# A helical minibinder against the nucleoid occlusion factor SlmA

The binder covers a helical surface of bacterial SlmA, where exposed leucine, methionine, valine and alanine side chains lie among acidic residues and arginines.

Target sequence: MRAKYLPAEQRRAEAVEAVVELAAHANPETITTTEVAAHMRMTQGALFKHFPNKEALWLGTMEWVADRLLARIDRLAGAQAEPMAALEAMFLGHIDFIAEHPGVPRMIFGQLQRNSDTAAKRMARVLLENYATRLHRILSAGVAEGALSRELDIEAAATLYLGMIQGLVVQLLLHGDVTRMRADALRVFVIYRTGVLGGANPPTGNADDCNEVTP

Starting binder, 93 residues: SPDEALLRAYIQRSREKIKKLNKEIREYRQKVKEAGGDEAAKIEYREEIAVLRLNRRNTFNGIISTKREDLGLDAGEEKQELAEDEAEDALYE

Computed backbone of the complex, before any changes:
Amino acid sequence: MRAKYLPAEQRRAEAVEAVVELAAHANPETITTTEVAAHMRMTQGALFKHFPNKEALWLGTMEWVADRLLARIDRLAGAQAEPMAALEAMFLGHIDFIAEHPGVPRMIFGQLQRNSDTAAKRMARVLLENYATRLHRILSAGVAEGALSRELDIEAAATLYLGMIQGLVVQLLLHGDVTRMRADALRVFVIYRTGVLGGANPPTGNADDCNEVTP
Amino acid sequence: SPDEALLRAYIQRSREKIKKLNKEIREYRQKVKEAGGDEAAKIEYREEIAVLRLNRRNTFNGIISTKREDLGLDAGEEKQELAEDEAEDALYE
């Protein structure tokens, strides 16, 4: 057996991918293990071996998301020498991940709305916390290097960054338009970049003693 | 440099977090063992272990990225430690 993949692990990953695909087009709370098994053309009993209930399926799906999303953003950020470039690569890579897997945000929002503190909801919280930690690290390094504004409120900058992604996701869920989400991501990041760079303004002439705020 | 000191502090805090997460994983493993025939409780404890393991992996990867990409340091020790921790997890599967 090779270290990368066992047959059982492959079937488990396929089940998770089936859930994500079904969630792109249906309310995640209505997806059943029967529907997942049918989508995969396997018996419900065979699926049960991997996921004995719907909660186990949600937990496995959240693990899949966390593994792939964080690996992607770590790779993309690590390829960039400059903090701003790392932030941009992470932002756009996250949007691409959502565009590739539009069922993911539907499932995450579904878990957040639940009253009980399920294991899947706790795993989603862990993902957000680890993402925010990466943002704080990069933002802090950027300020210390002088690449970002010395006056930057790092905690607010991380909150805003995640908030922009969350807002784009909400608009995707409302409009169903992945192409629009990608285009808007580029536009909102330009605004974010200006805010976190701070300090230097484009030349504005002598009419004002301040920067040109009219984006 | 000031940014290097901040990054090294981040790595130290992350190592303390991993130590705490490993302690919690061991505690939940004991709870699984102590649950006897209570299969519902075992499922719940195993689910919590999965959450803790993910948090540990994410934390190790944050250290590895920081050392390799931001500090220009070797992260082989952290990669080995993570591999050993995950191999140990497999013994309880």

Binder helix 2 runs from target L59 and A119, across M123 and V126, to G78, while helix 1 lies by target R137, A144 and E145. Structures and binding outcomes here are computer predictions, reflecting how a model rates the interface, and none is measured. Each mutant is made from and compared with the reference, meaning the best design so far.

Mutant 1. With L6S and Y10D in helix 1, predicted affinity rises. L6 grazes target S140 and A144, whereas S6 has no lasting contact. Y10 rests against target T133 and R137, while D10 only brushes R137. On helix 2, L54 gains packing and R57 a salt bridge with target E63, and T66 stops packing against R137. Neither mutation can be credited alone, and both enter the reference.

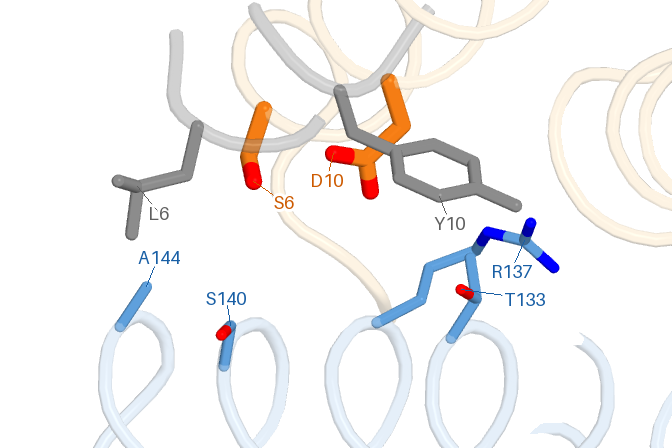
Y10D and L6S near target T133, R137, S140 and A144, with old side chains gray, new ones orange and target residues blue. Dashes in these pictures mark polar contacts in a single prediction; the discussion ignores those that don't recur across predictions.

Mutant 2. S65M, in helix 2, lowers predicted affinity. Both side chains lie against target D74, but binder L54 loses its packing with E63 and V126, and R57 its salt bridge to E63. A longer side chain may fit poorly beside the aspartate and disturb the helix further along. S65 stays.

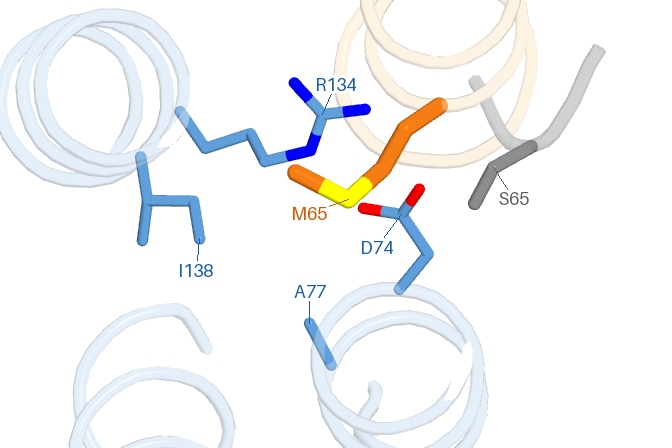
S65M among target D74, A77, R134 and I138.

Mutant 3. E47S shortens a helix 2 side chain, and predicted affinity falls. E47 packs against target L59 and A119, which serine scarcely reaches. Since both partners are nonpolar, the glutamate probably contributes through the methylene groups of its stem. The reference keeps E47.

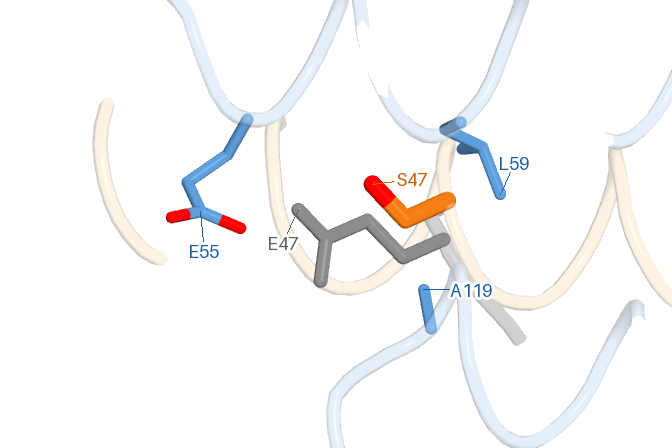
E47S beside target E55, L59 and A119.

Mutant 4. When D10Y is paired with G62A, predicted affinity falls sharply. In the reference, D10 lightly touches target R137, and G62, on helix 2, skims R134 and R137. The mutant cannot be placed reliably, so its contacts are unknown. The starting design accommodates Y10, which hints that the added methyl at position 62 crowds the arginines, but G62A is not tested alone. Neither mutation is kept.

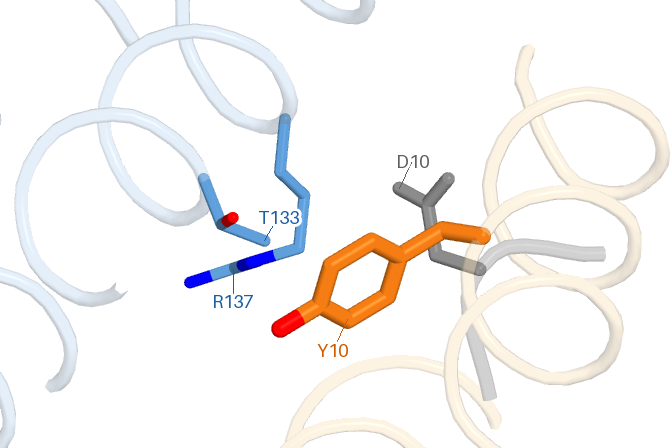
D10Y with target T133 and R137.

Mutant 5. D10S brings a large rise in predicted affinity. Where aspartate only brushes target R137, serine packs against it and forms a hydrogen bond. Helix 1 also gains contacts, P2 with target A144, and D3 and L7 with A141. A small neutral side chain seems to let this helix settle closer, despite giving up a charge complementary to arginine. S10 joins the reference.

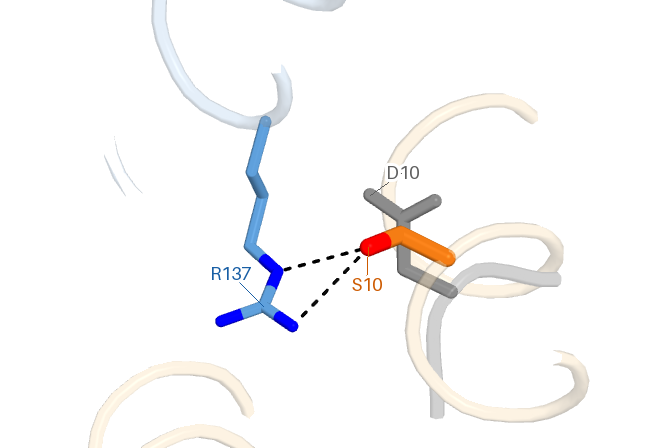
D10S next to target R137.

Mutant 6. With S65N, predicted affinity falls steeply. S65 sits against target D74, but the mutant has no dependable bound structure, so contacts cannot explain the loss. Taken with S65M, the result suggests little room here for a larger residue, polar or not. Serine remains.

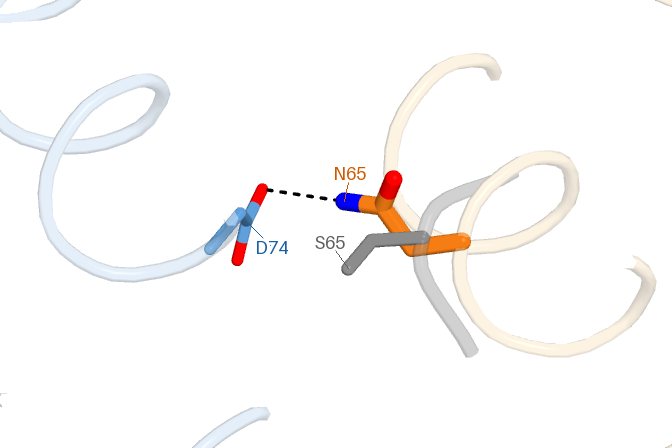
S65N next to target D74.

Mutant 7. V51K, in helix 2, sends predicted affinity far down. Valine nestles among target A119, R122 and M123, whereas lysine meets V126 with the binder in a different pose. A long, positive side chain is probably ill suited to a largely nonpolar patch bordered by an arginine. V51 is retained.

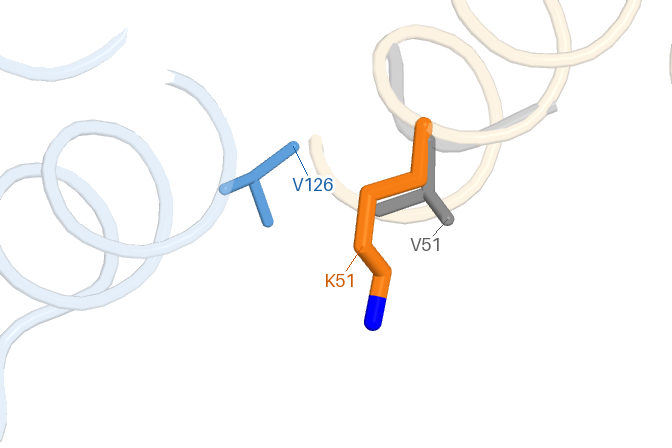
V51K near target V126, with the old binder laid onto the new pose.

Mutant 8. D3R reverses a charge at the start of helix 1, and predicted affinity rises. D3 touches target A141 and E145, putting like charges close together. R3 still packs against E145 and now forms a salt bridge with it. Replacing repulsion with attraction likely outweighs the loss of hydrogen bonds to target R137 from binder S10, S14 and the G62 backbone. R3 is carried forward.

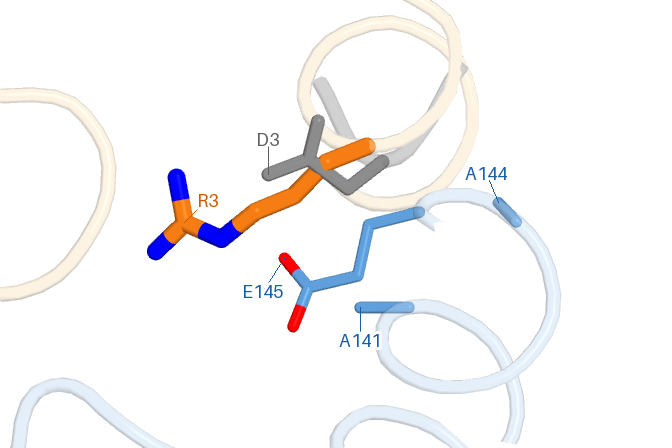
D3R beside target A141, A144 and E145.

Mutant 9. N58L, in helix 2, leaves predicted affinity about level. Leucine preserves the packing with target L70 and N130 and the backbone hydrogen bond to R134. It gives up asparagine's hydrogen bond to D67 and adds a nonpolar contact with A66, possibly an even trade. The reference is unchanged.

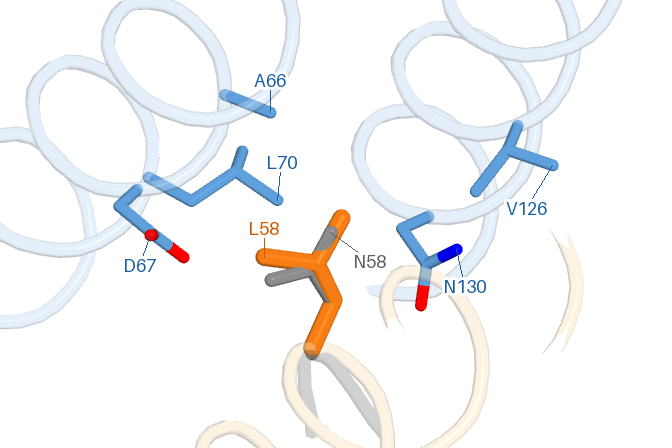
N58L among target A66, D67, L70, V126 and N130.

Mutant 10. V51Y causes a large fall in predicted affinity. Tyrosine keeps valine's target partners, A119, R122 and M123, and also reaches L59. Elsewhere, binder K17 gains a salt bridge to target E129, while N58 loses its hydrogen bond to D67. Despite its wider reach, the ring may be too bulky for helix 2 to seat well. The mutation is dropped.

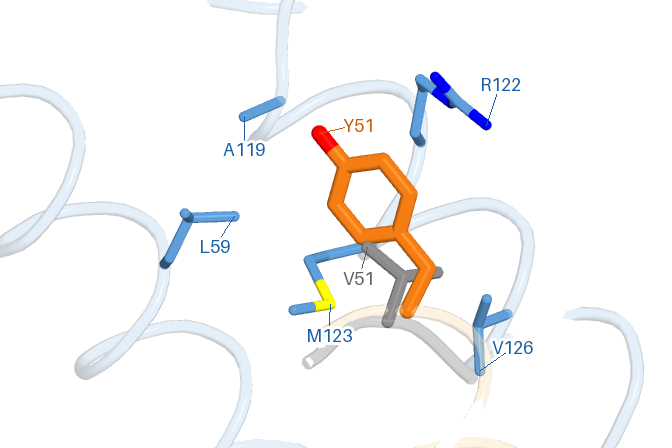
V51Y among target L59, A119, R122, M123 and V126.

Mutant 11. With V51M, predicted affinity falls. Methionine still meets target R122 and M123 but lacks valine's contact with A119. Hydrophobicity alone appears insufficient: a compact, branched side chain may fill this spot better than a long, flexible one. Valine stays.

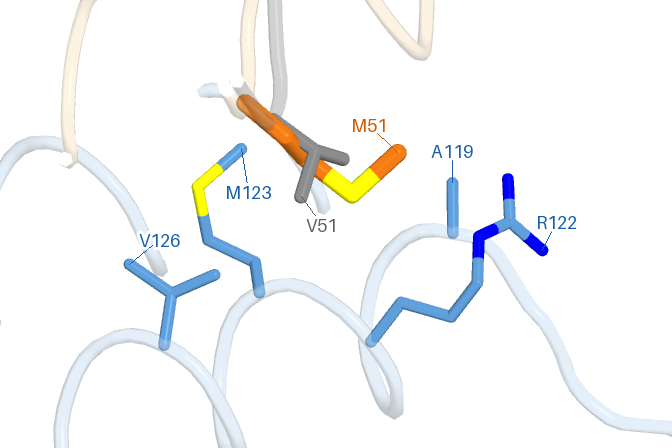
V51M with target A119, R122, M123 and V126.

Mutant 12. Combining K17S in helix 1 with V51F lowers predicted affinity greatly. S17 lacks lysine's glancing contact with target N130, and F51 adds L59 to valine's partners. Binder S10 and S14 regain hydrogen bonds to target R137, N58 switches its hydrogen bond from D67 to N130, and L54 comes away from V126. The resemblance to V51Y points to the ring, although K17S may contribute. Both are set aside.

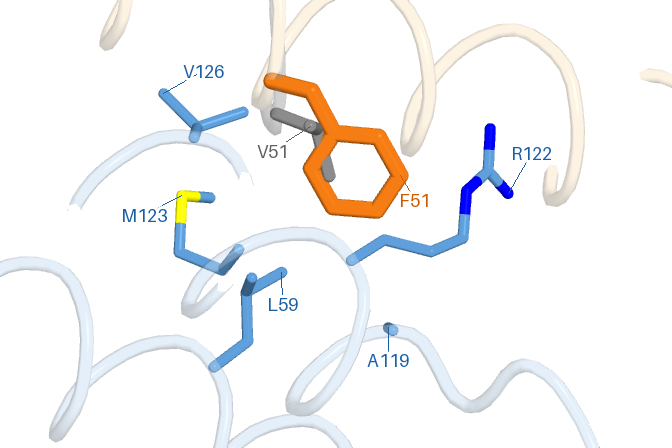
V51F among target L59, A119, R122, M123 and V126.

Mutant 13. E47D and V51A shorten residues a helical turn apart, and predicted affinity falls a long way. In the reference, these positions together cover target L59, A119, R122 and M123. Neither replacement holds a stable contact, and the binder shifts. This end of helix 2 probably loses its footing, though the two effects cannot be separated. E47 and V51 remain.

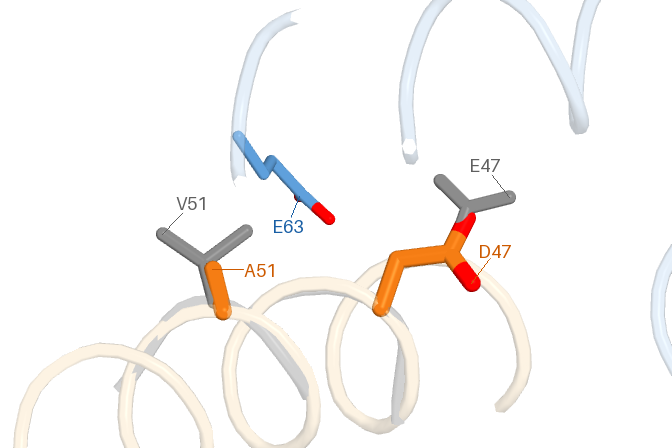
V51A and E47D with target E63, the old binder laid onto the new pose.

Mutant 14. After N58S, predicted affinity is essentially unchanged. Serine retains the contact with target N130 and the backbone hydrogen bond to R134, but loses the D67 hydrogen bond and L70 packing. As with leucine, the side chain's identity appears to matter little. The reference keeps N58.

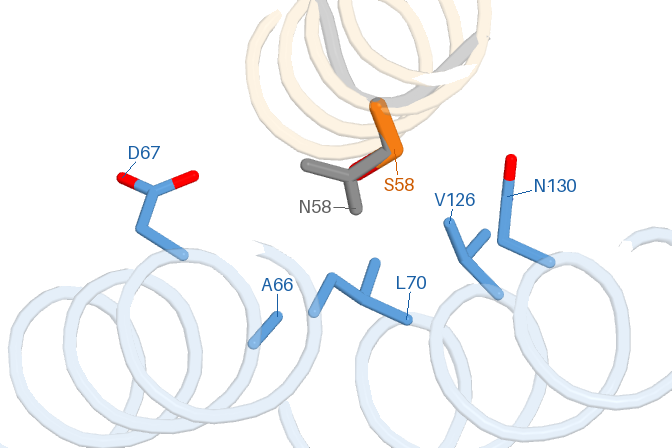
N58S among target A66, D67, L70, V126 and N130.

Mutant 15. A50Y puts a ring on helix 2, and predicted affinity falls. Alanine only grazes target E63 and M123. Tyrosine hydrogen bonds to target R12 and E63 and lies against L59 and E63, but binder L54 loses contact with V126. The new polar bonds may not repay the disturbed nonpolar packing, and A50 stays.

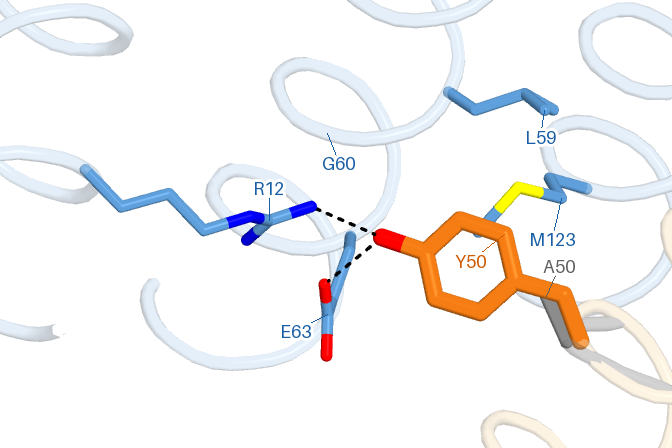
A50Y beside target R12, L59, G60, E63 and M123.

The best design overall is mutant 8, which differs from the start by D3R, L6S and Y10S. Its predicted affinity is far higher than the starting design's, and its interface is modelled with confidence.

Final binder: SPREASLRASIQRSREKIKKLNKEIREYRQKVKEAGGDEAAKIEYREEIAVLRLNRRNTFNGIISTKREDLGLDAGEEKQELAEDEAEDALYE

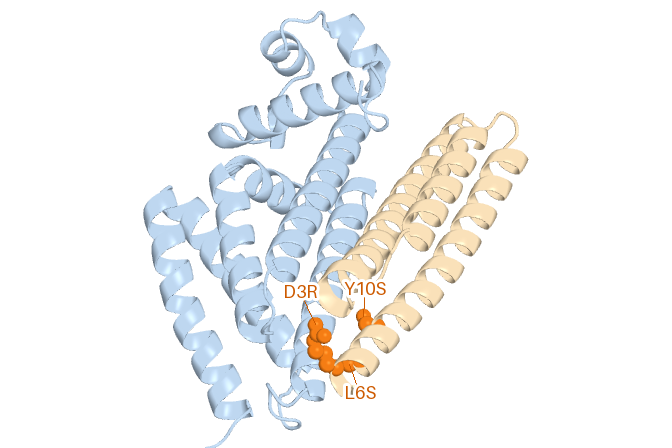
The final complex, with the target pale blue, the binder pale orange and side chains that differ from the start as orange spheres.

On this surface of SlmA, the predictions favor a helix 1 with a positive side chain at position 3, facing target E145, and a small neutral one at position 10, against R137. Binder P2 and L7 supply packing alongside them. Serine at position 6 is compatible, but its own contribution is untested.

On helix 2, they favor compact, nonpolar valine at 51 against target A119, R122 and M123, glutamate's reach at 47 toward L59 and A119, and small residues at 50, 65 and possibly 62. Position 58 accepts asparagine, leucine or serine. The modelled interface also includes L54 packing, salt bridges from E48 to target R122 and from R57 to target E63 and D67, and hydrogen bonds from N55 to target N130 and from T66 to target R137, though none of these binder residues is varied. The predictions argue against an acid facing target E145, a long, charged or aromatic residue at 51, shortening 47 alone or together with 51, and added bulk at 50 or 65, even where it offers new contacts.